Interviewer: The target is the mycobacterial lipoprotein LpqH: MVCSTNEGRFSIAVGDMLTGVIVGLEPDASAVHSAGLGTVDGVVLSFTEGAPGNNATATKTGNSYKISGTATGVDNAGQQVSKTFEVDATCP

The starting design is an 88-residue minibinder: MDMKELKKQAKEALEEGKETLKLAKEKGVSEVLVTQFEVAIKEFQSAAKQVEKADEDEDDQLYLQFFFFQNILTTNMQVIYAAAAAKS

In silico complex, binder last:
């Protein structure tokens, strides 16, 4: 679990760098801006604030974040799909 | 990895991103996926700009932000490649 802030940009990484999940959001959890969710059940998922059909919310309890929403990806057949996601993380 | 190598990686990743964006438009990849990729490129470009401004001293937060946005960029490139392959 790695949390990083630079120039007002806050990011959370869960898991390892190759298979992990990366989320960019506000440090107070007021908004979620982007997420690279990797491959989930053969679907490559990405969330981007402002993209059609993409939404996400986050809550912060102490140093713990729960991020959930709907992301867009492409399945094994190359078709665009929407899938819900949830990320639970605790910053050090 | 030192700052010189990060600056080189940033340039290479941005050029790959531009080429991938061109491919997506040529293959007719959906507007949603293209928009997501364009945002990822913009965000990574901002992170790369911070790396270019940095002194040679290592900054753990700067490295982490660079790799965070590089990972998001790479994920979106994978999405684009998969979508483009389906458009043959």
């Amino acid at each position: 679990m790695v949390c990083s802030t630079n120039e007002g940009r806050f990011s959370i990484a869960v898991g390892d760098m190759l298979t992990g999940v990366i989320v960019g959001l506000e440090p107070d959890a007021s908004a979620v801006h982007s997420a690279g969710l990797g491959t989930v059940d053969g679907v490559v998922l990405s969330f981007t604030e402002g993209a059609p059909g993409n939404n996400a919310t986050a809550t912060k309890t102490g140093n713990s974040y729960k991020i959930s929403g709907t992301a867009t990806g492409v399945d094994n057949a190359g078709q665009q799909v929407s899938k819900t996601f949830e990320v639970d993380a605790t910053c050090p | 990895m030192d700052m010189k190598e990060l600056k080189k990686q940033a340039k290479e990743a941005l050029e790959e991103g531009k080429e991938t964006l061109k491919l997506a438009k040529e293959k007719g990849v959906s507007e949603v996926l293209v928009t997501q990729f364009e945002v990822a490129i913009k965000e990574f470009q901002s992170a790369a700009k911070q790396v270019e401004k940095a002194d040679e001293d290592e900054d753990d937060q700067l490295y982490l932000q660079f790799f965070f946005f590089q990972n998001i960029l790479t994920t979106n490139m994978q999405v684009i490649y998969a979508a483009a392959a389906a458009k043959s």

Where does it sit?

Designer: Its second and third helices lie across the target's strands and adjoining loops. All structures and effects here come from comparing computed models, not from measurement. Each step builds on the running best, initially the starting design.

Interviewer: Binder L33 rests against target T72 and Q80, binder L64 against target V2, and binder A83 grazes target V74 and G78. If we make L33->V + L64->P + A83->V, do we lose affinity?

Designer: Yes, predicted affinity falls, and the changes are dropped. No reliable bound arrangement emerges. Proline may disrupt the third helix, but its effect isn't isolated.

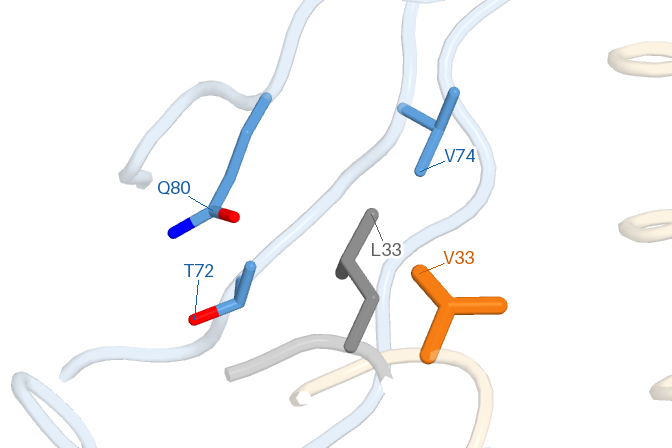
L33->V near target T72, V74 and Q80, with the old side chain gray, the new one orange and target residues blue. These views use one predicted model apiece and draw its polar contacts as dashes; the discussion ignores those that don't recur across predictions.

Interviewer: Binder Q65 hydrogen-bonds to target S4 and R9, and binder F68 covers target V2, S4, S11, A13 and I22. Does Q65->D + F68->M improve affinity?

Designer: No, predicted affinity is steady, so neither is kept. Aspartate bonds to target S4 and N6, and methionine covers the ring's patch, so each seems an adequate substitute.

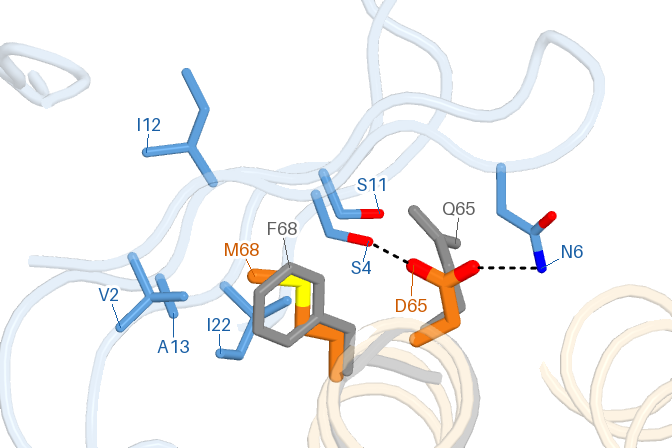
Q65->D + F68->M near target S4, N6, S11 and I22.

Interviewer: Binder S46 just brushes target R9. Up, down or flat: binding after S46->T?

Designer: Flat, as modelled. Threonine's extra methyl allows closer contact with that arginine, apparently to little effect. Serine stays.

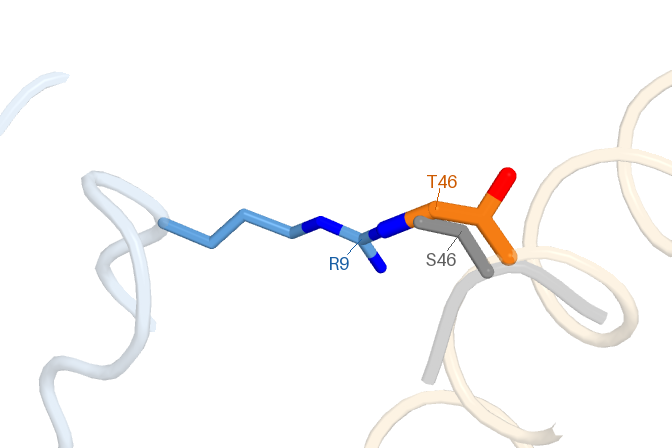
S46->T beside target R9.

Interviewer: Binder E43 touches target R9 and hydrogen-bonds to target S34, while binder A83 skims target V74 and G78. Does E43->D + A83->T cost affinity?

Designer: No, predicted affinity holds, though neither change is adopted. The shorter aspartate hardly reaches target R9, and threonine remains peripheral. The glutamate's contacts seem dispensable here.

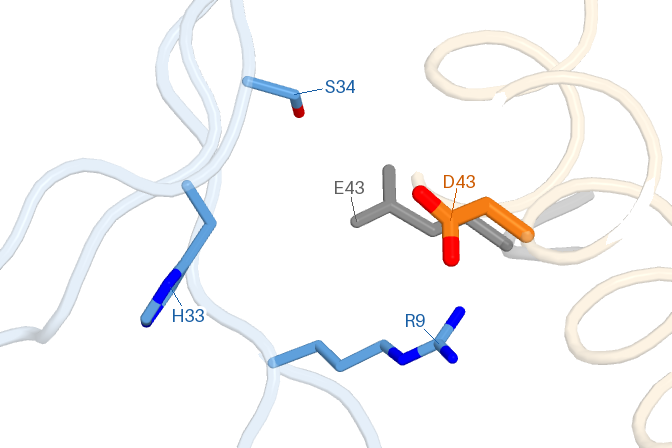
E43->D near target R9, H33 and S34.

Interviewer: Does A83->S alone, at that glancing contact with target V74 and G78, improve affinity?

Designer: No, computed affinity is about the same, and alanine stays. Serine makes equally faint contact, probably too distant for its hydroxyl to matter.

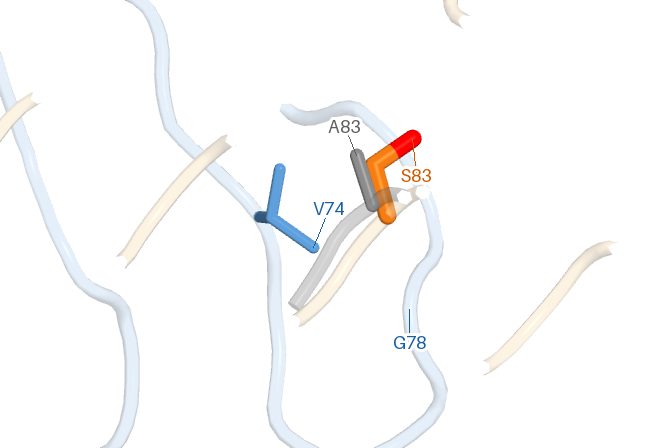
A83->S near target V74 and G78.

Interviewer: Binder I72 leans on target I22. Is binding up, down or flat after I72->H?

Designer: Flat in the prediction, so isoleucine remains. Histidine keeps that contact and adds target G36, but binder Q36 loses its hydrogen bond to target T72. Gains and losses may cancel.

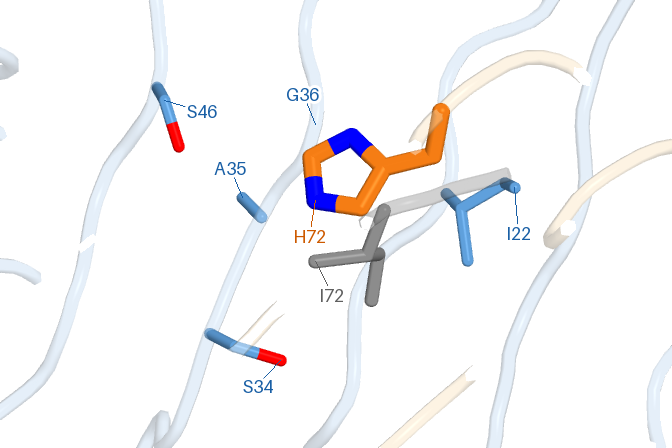
I72->H near target I22, S34 and G36.

Interviewer: Binder V32 meets target P52 and T72, and binder Q65 lies along target S4, T5 and N6. With V32->S + Q65->D, do we lose affinity?

Designer: No, modelled affinity is maintained, and the running best stands. Serine hydrogen-bonds to target Q80 and aspartate to target N6, perhaps offsetting bonds lost by binder Q36 and E43.

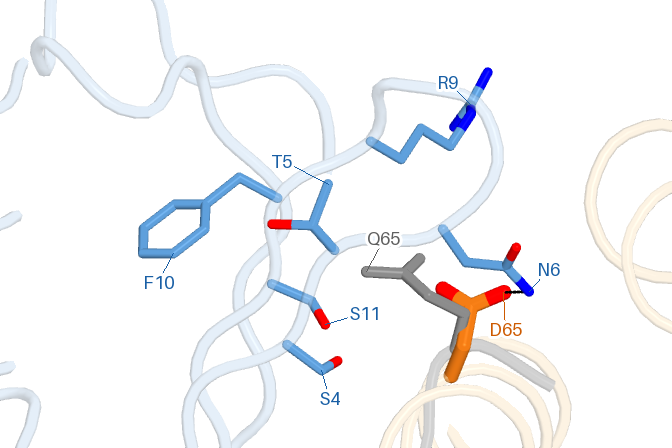
Q65->D near target S4, T5, N6 and R9.

Interviewer: Binder V79 sits against target V44. Can you tell me whether V79->W improves affinity?

Designer: No, predicted affinity drops, and tryptophan is discarded. The binder's placement becomes too uncertain to read contacts. The rigid double ring may be too bulky here.

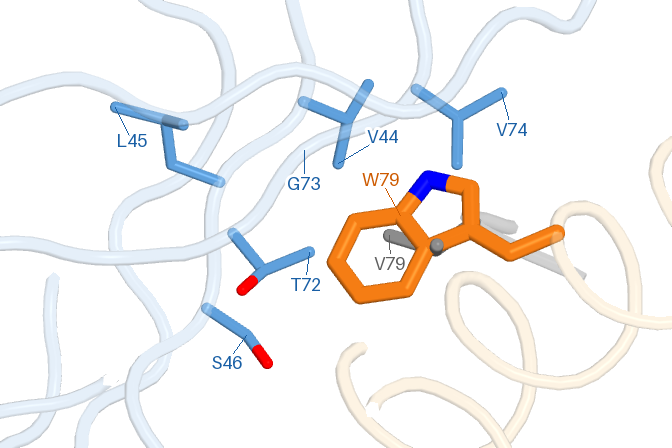
V79->W near target V44, S46, T72 and V74.

Interviewer: Take the same valine against target V44. Up, down or flat after V79->M?

Designer: Up, by a large predicted margin, giving a new running best. Methionine keeps target V44 and extends to target S46, T72 and V74. Its flexible, unbranched chain probably settles across strands that valine cannot span and tryptophan cannot fit.

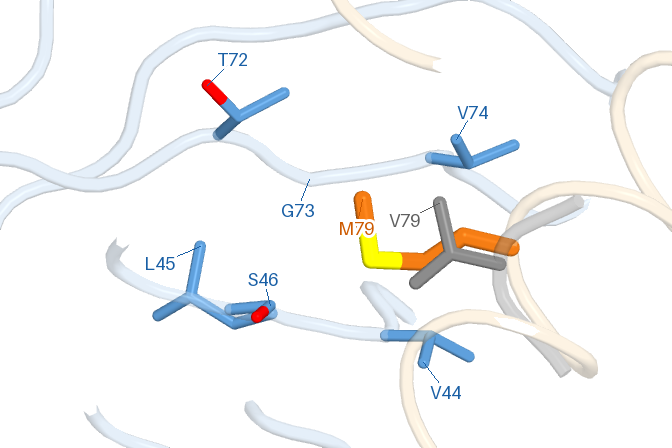
V79->M near target V44, S46, T72 and V74.

Interviewer: Binder A82 now only grazes target V74 and G78. If we make A82->R, do we lose affinity?

Designer: No, we gain predicted affinity, and arginine carries forward. It lies along target V44 and V74, hydrogen-bonding to the backbone of target G42, V74 and D75, and to target N76. Its length and its donor-rich tip likely suit the exposed backbone oxygens there.

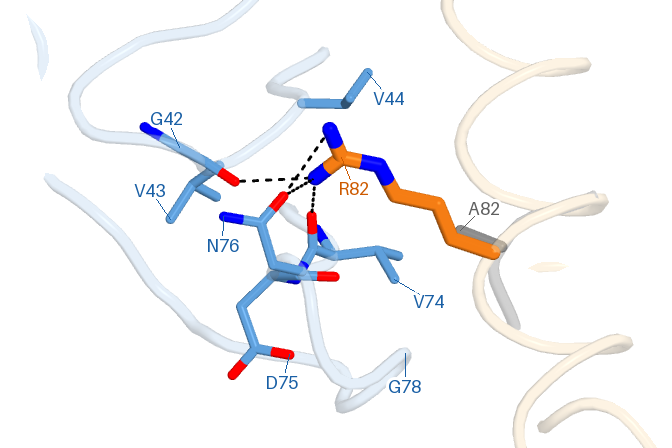
A82->R near target G42, V74, D75 and N76.

Interviewer: Binder T75 lightly touches target G36, G38 and V44 through S46. Does T75->P improve affinity?

Designer: No, predicted affinity drops sharply, so threonine stays. Proline makes little contact, and binder F69 and N71 come away from target R9 and I22, respectively. Lacking a backbone hydrogen-bond donor, proline probably distorts the helix that carries them.

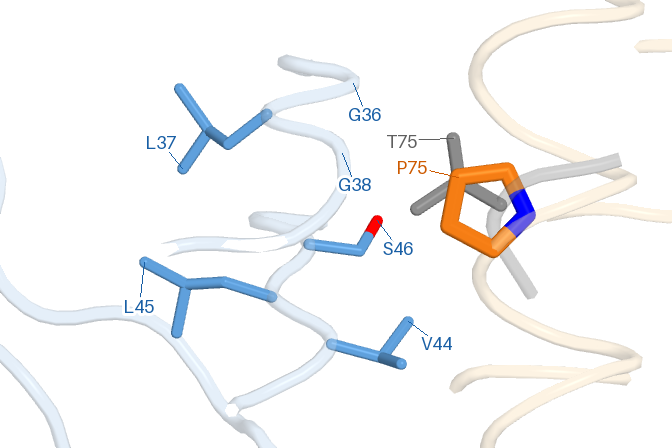
T75->P near target G36, G38 and V44.

Interviewer: Binder L33 contacts target V74 and Q80, binder F67 target L18, and binder F69 target R9. Up, down or flat after L33->A + F67->E + F69->Y?

Designer: Down, as computed, and none is kept. All three new side chains make only faint contact, and binder E43 loses its salt bridge to target R9. Reduced packing is a plausible cause, but no single change can be blamed.

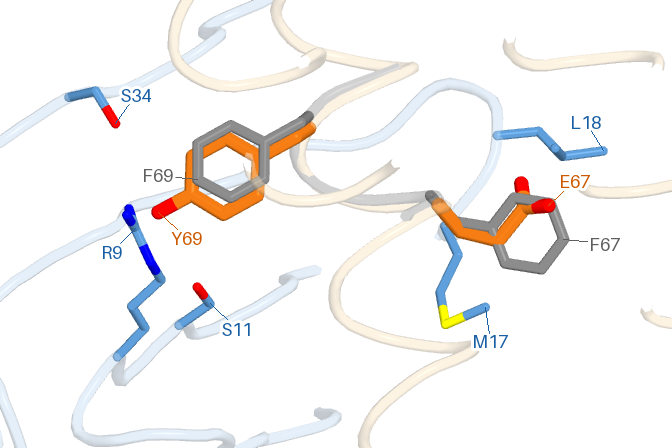
F67->E + F69->Y near target R9, S11 and L18.

Interviewer: Binder F68 covers target S4, S11, A13 and I22, while binder T75 skims the surface around target G36. Do we lose affinity with F68->L + T75->I?

Designer: Yes, expected affinity falls, and both are set aside. Isoleucine gains contact with target G36 and G38, but leucine retains only target I22. Uncovering that patch may be the cost, though the changes aren't separated.

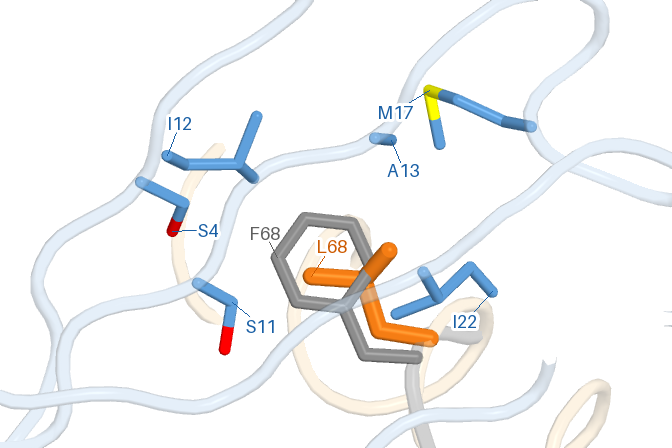
F68->L near target S4, S11, A13 and I22.

Interviewer: Binder F67 rests on target L18, with binder F68 on that same patch. Does F67->L + F68->H improve affinity?

Designer: Yes, predicted affinity improves, and both join the running best. Leucine meets target M17, while histidine keeps target S11 and I22 and hydrogen-bonds to target S34. A polar ring may suit this serine-rich surface, although the gain belongs to the pair.

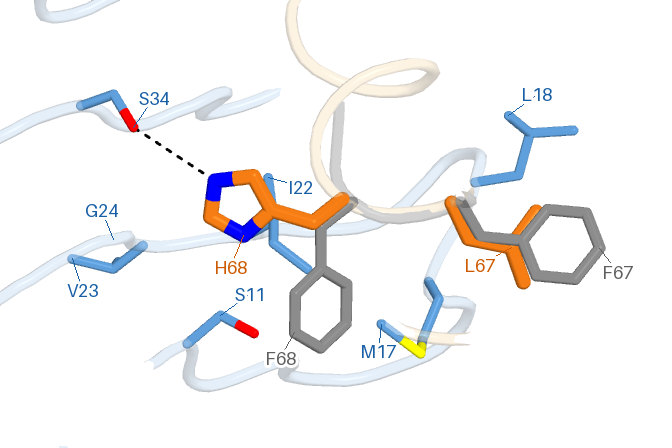
F67->L + F68->H near target S11, M17, I22 and S34.

Interviewer: Binder L33 touches target V74 and Q80, and binder R82 bonds to target G42 and V74 through N76. Up, down or flat after L33->H + R82->L?

Designer: Far down in the prediction, so both are rejected. Histidine keeps the same neighbours. Leucine still touches target V44 and V74 but cannot make arginine's hydrogen bonds. Their loss is the likeliest explanation, though histidine may contribute.

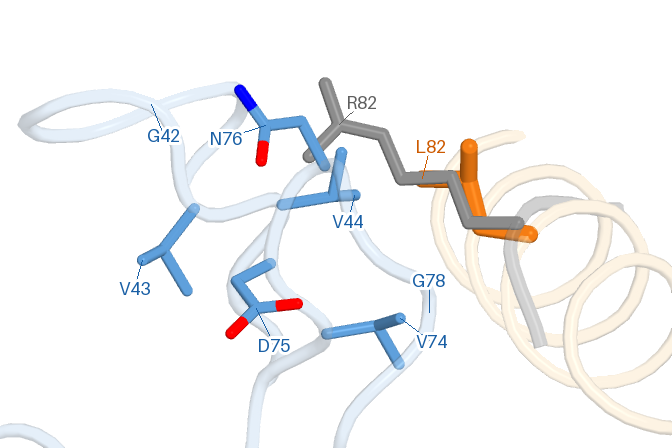
R82->L near target G42, V44, V74 and N76.

Interviewer: Binder T35 has no consistent contact, binder Q36 hydrogen-bonds to target T48 and T72, and binder Q61 touches target S4 and bonds to target T5's backbone. Does T35->I + Q36->M + Q61->N cost affinity?

Designer: No, modelled affinity rises, and all three carry forward. Methionine nestles among target S46, T48, A51, N54 and T72. Isoleucine brushes target A51 and P52, and asparagine keeps the backbone bond while touching target N6. Nonpolar packing may repay the lost hydrogen bonds, but individual contributions are unresolved.

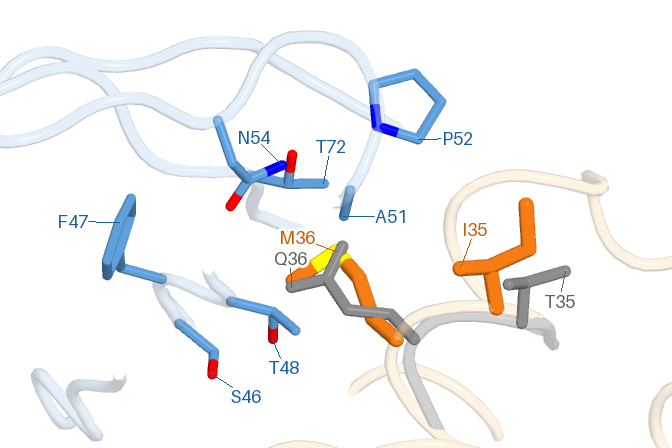
T35->I + Q36->M near target T48, A51, P52 and T72.

Interviewer: Binder E43 forms a salt bridge with target R9, binder L64 contacts target V2, S4 and M17, and binder T75 hovers near target G36. Does E43->D + L64->A + T75->L improve affinity?

Designer: No, predicted affinity is level, and the running best stands. Aspartate loses the salt bridge and alanine keeps only target M17. The new leucine presses against target G36, G38 and V44, possibly compensating.

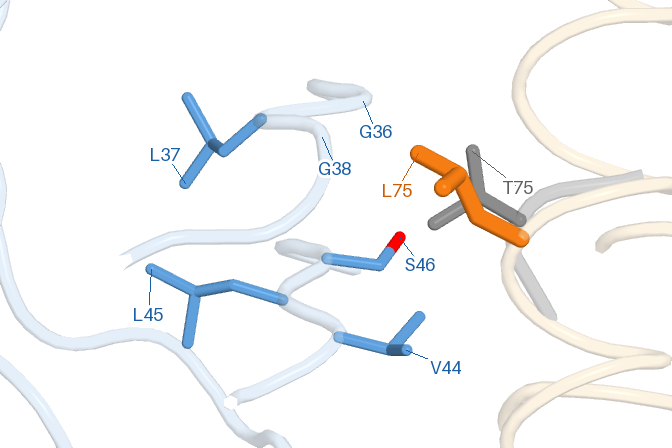
T75->L near target G36, G38 and V44.

Interviewer: Binder L67 touches target M17 and L18, binder N76 hydrogen-bonds to target S46, and binder Q78 meets target V44. Up, down or flat after L67->A + N76->I + Q78->W?

Designer: Down, as modelled, and none is retained. Alanine and tryptophan keep the same partners, but isoleucine loses the hydrogen bond, and binder M79 also leaves target S46. That serine may need a polar partner, though this step doesn't isolate it.

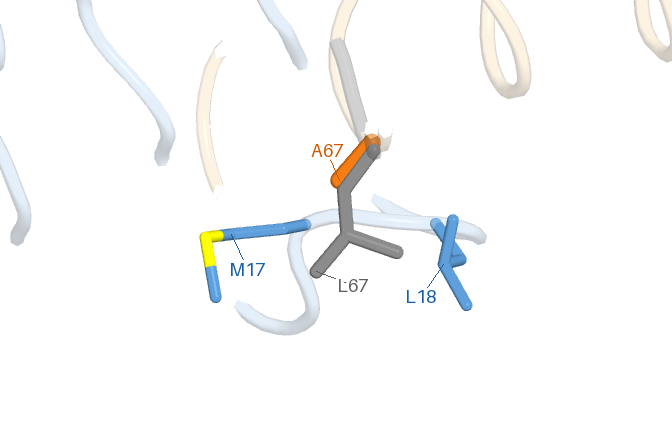
L67->A near target M17 and L18.

Interviewer: Binder D2 has no lasting target contact, and binder I72 lies against target I22 and A35. If we make D2->S + I72->M, do we lose affinity?

Designer: No, predicted affinity is about unchanged, and neither is adopted. Serine stays out of the interface, while methionine shifts to target S34 and A35, apparently an even trade.

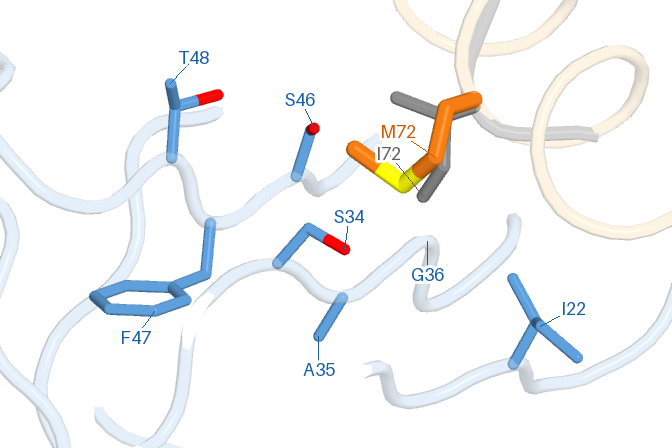
I72->M near target I22, S34 and A35.

Interviewer: Which design is best overall?

Designer: The one carrying T35->I + Q36->M + Q61->N + F67->L + F68->H + V79->M + A82->R. It has a confidently modelled interface and is predicted to bind far better than the start: MDMKELKKQAKEALEEGKETLKLAKEKGVSEVLVIMFEVAIKEFQSAAKQVEKADEDEDDNLYLQFLHFQNILTTNMQMIYRAAAAKS

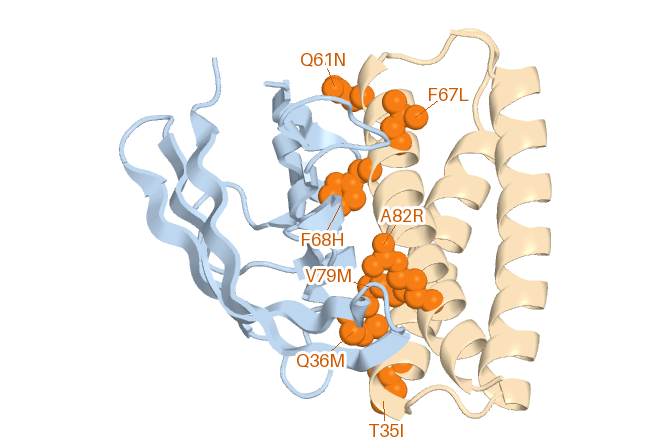
The whole final complex, with the target pale blue, the binder pale orange and side chains that differ from the start as orange spheres.

Interviewer: So what does this target want from a binder?

Designer: The predictions most clearly favor long, flexible side chains late in the third helix, where single changes isolate the effects. Binder position 79 favors methionine, a hydrophobic chain spanning target V44, S46, T72 and V74. Binder position 82 favors arginine, donating hydrogen bonds to the target backbone at G42, V74 and D75.

With less certainty, because they come in groups, they favor binder H68 as a polar ring by target S11 and S34, binder L67 against target M17 and L18, and binder M36 packed around target T48, accompanied by binder I35 and N61. They also lean toward keeping binder L33 and F69 for packing, and binder N76 for its bond to target S46.

Binder positions 46, 65, 72 and 83 tolerate the substitutes seen in the level steps without predicted benefit. The predictions disfavor proline within the third helix, tryptophan at binder position 79, and combinations that strip away the hydrogen bonds of binder R82 or N76.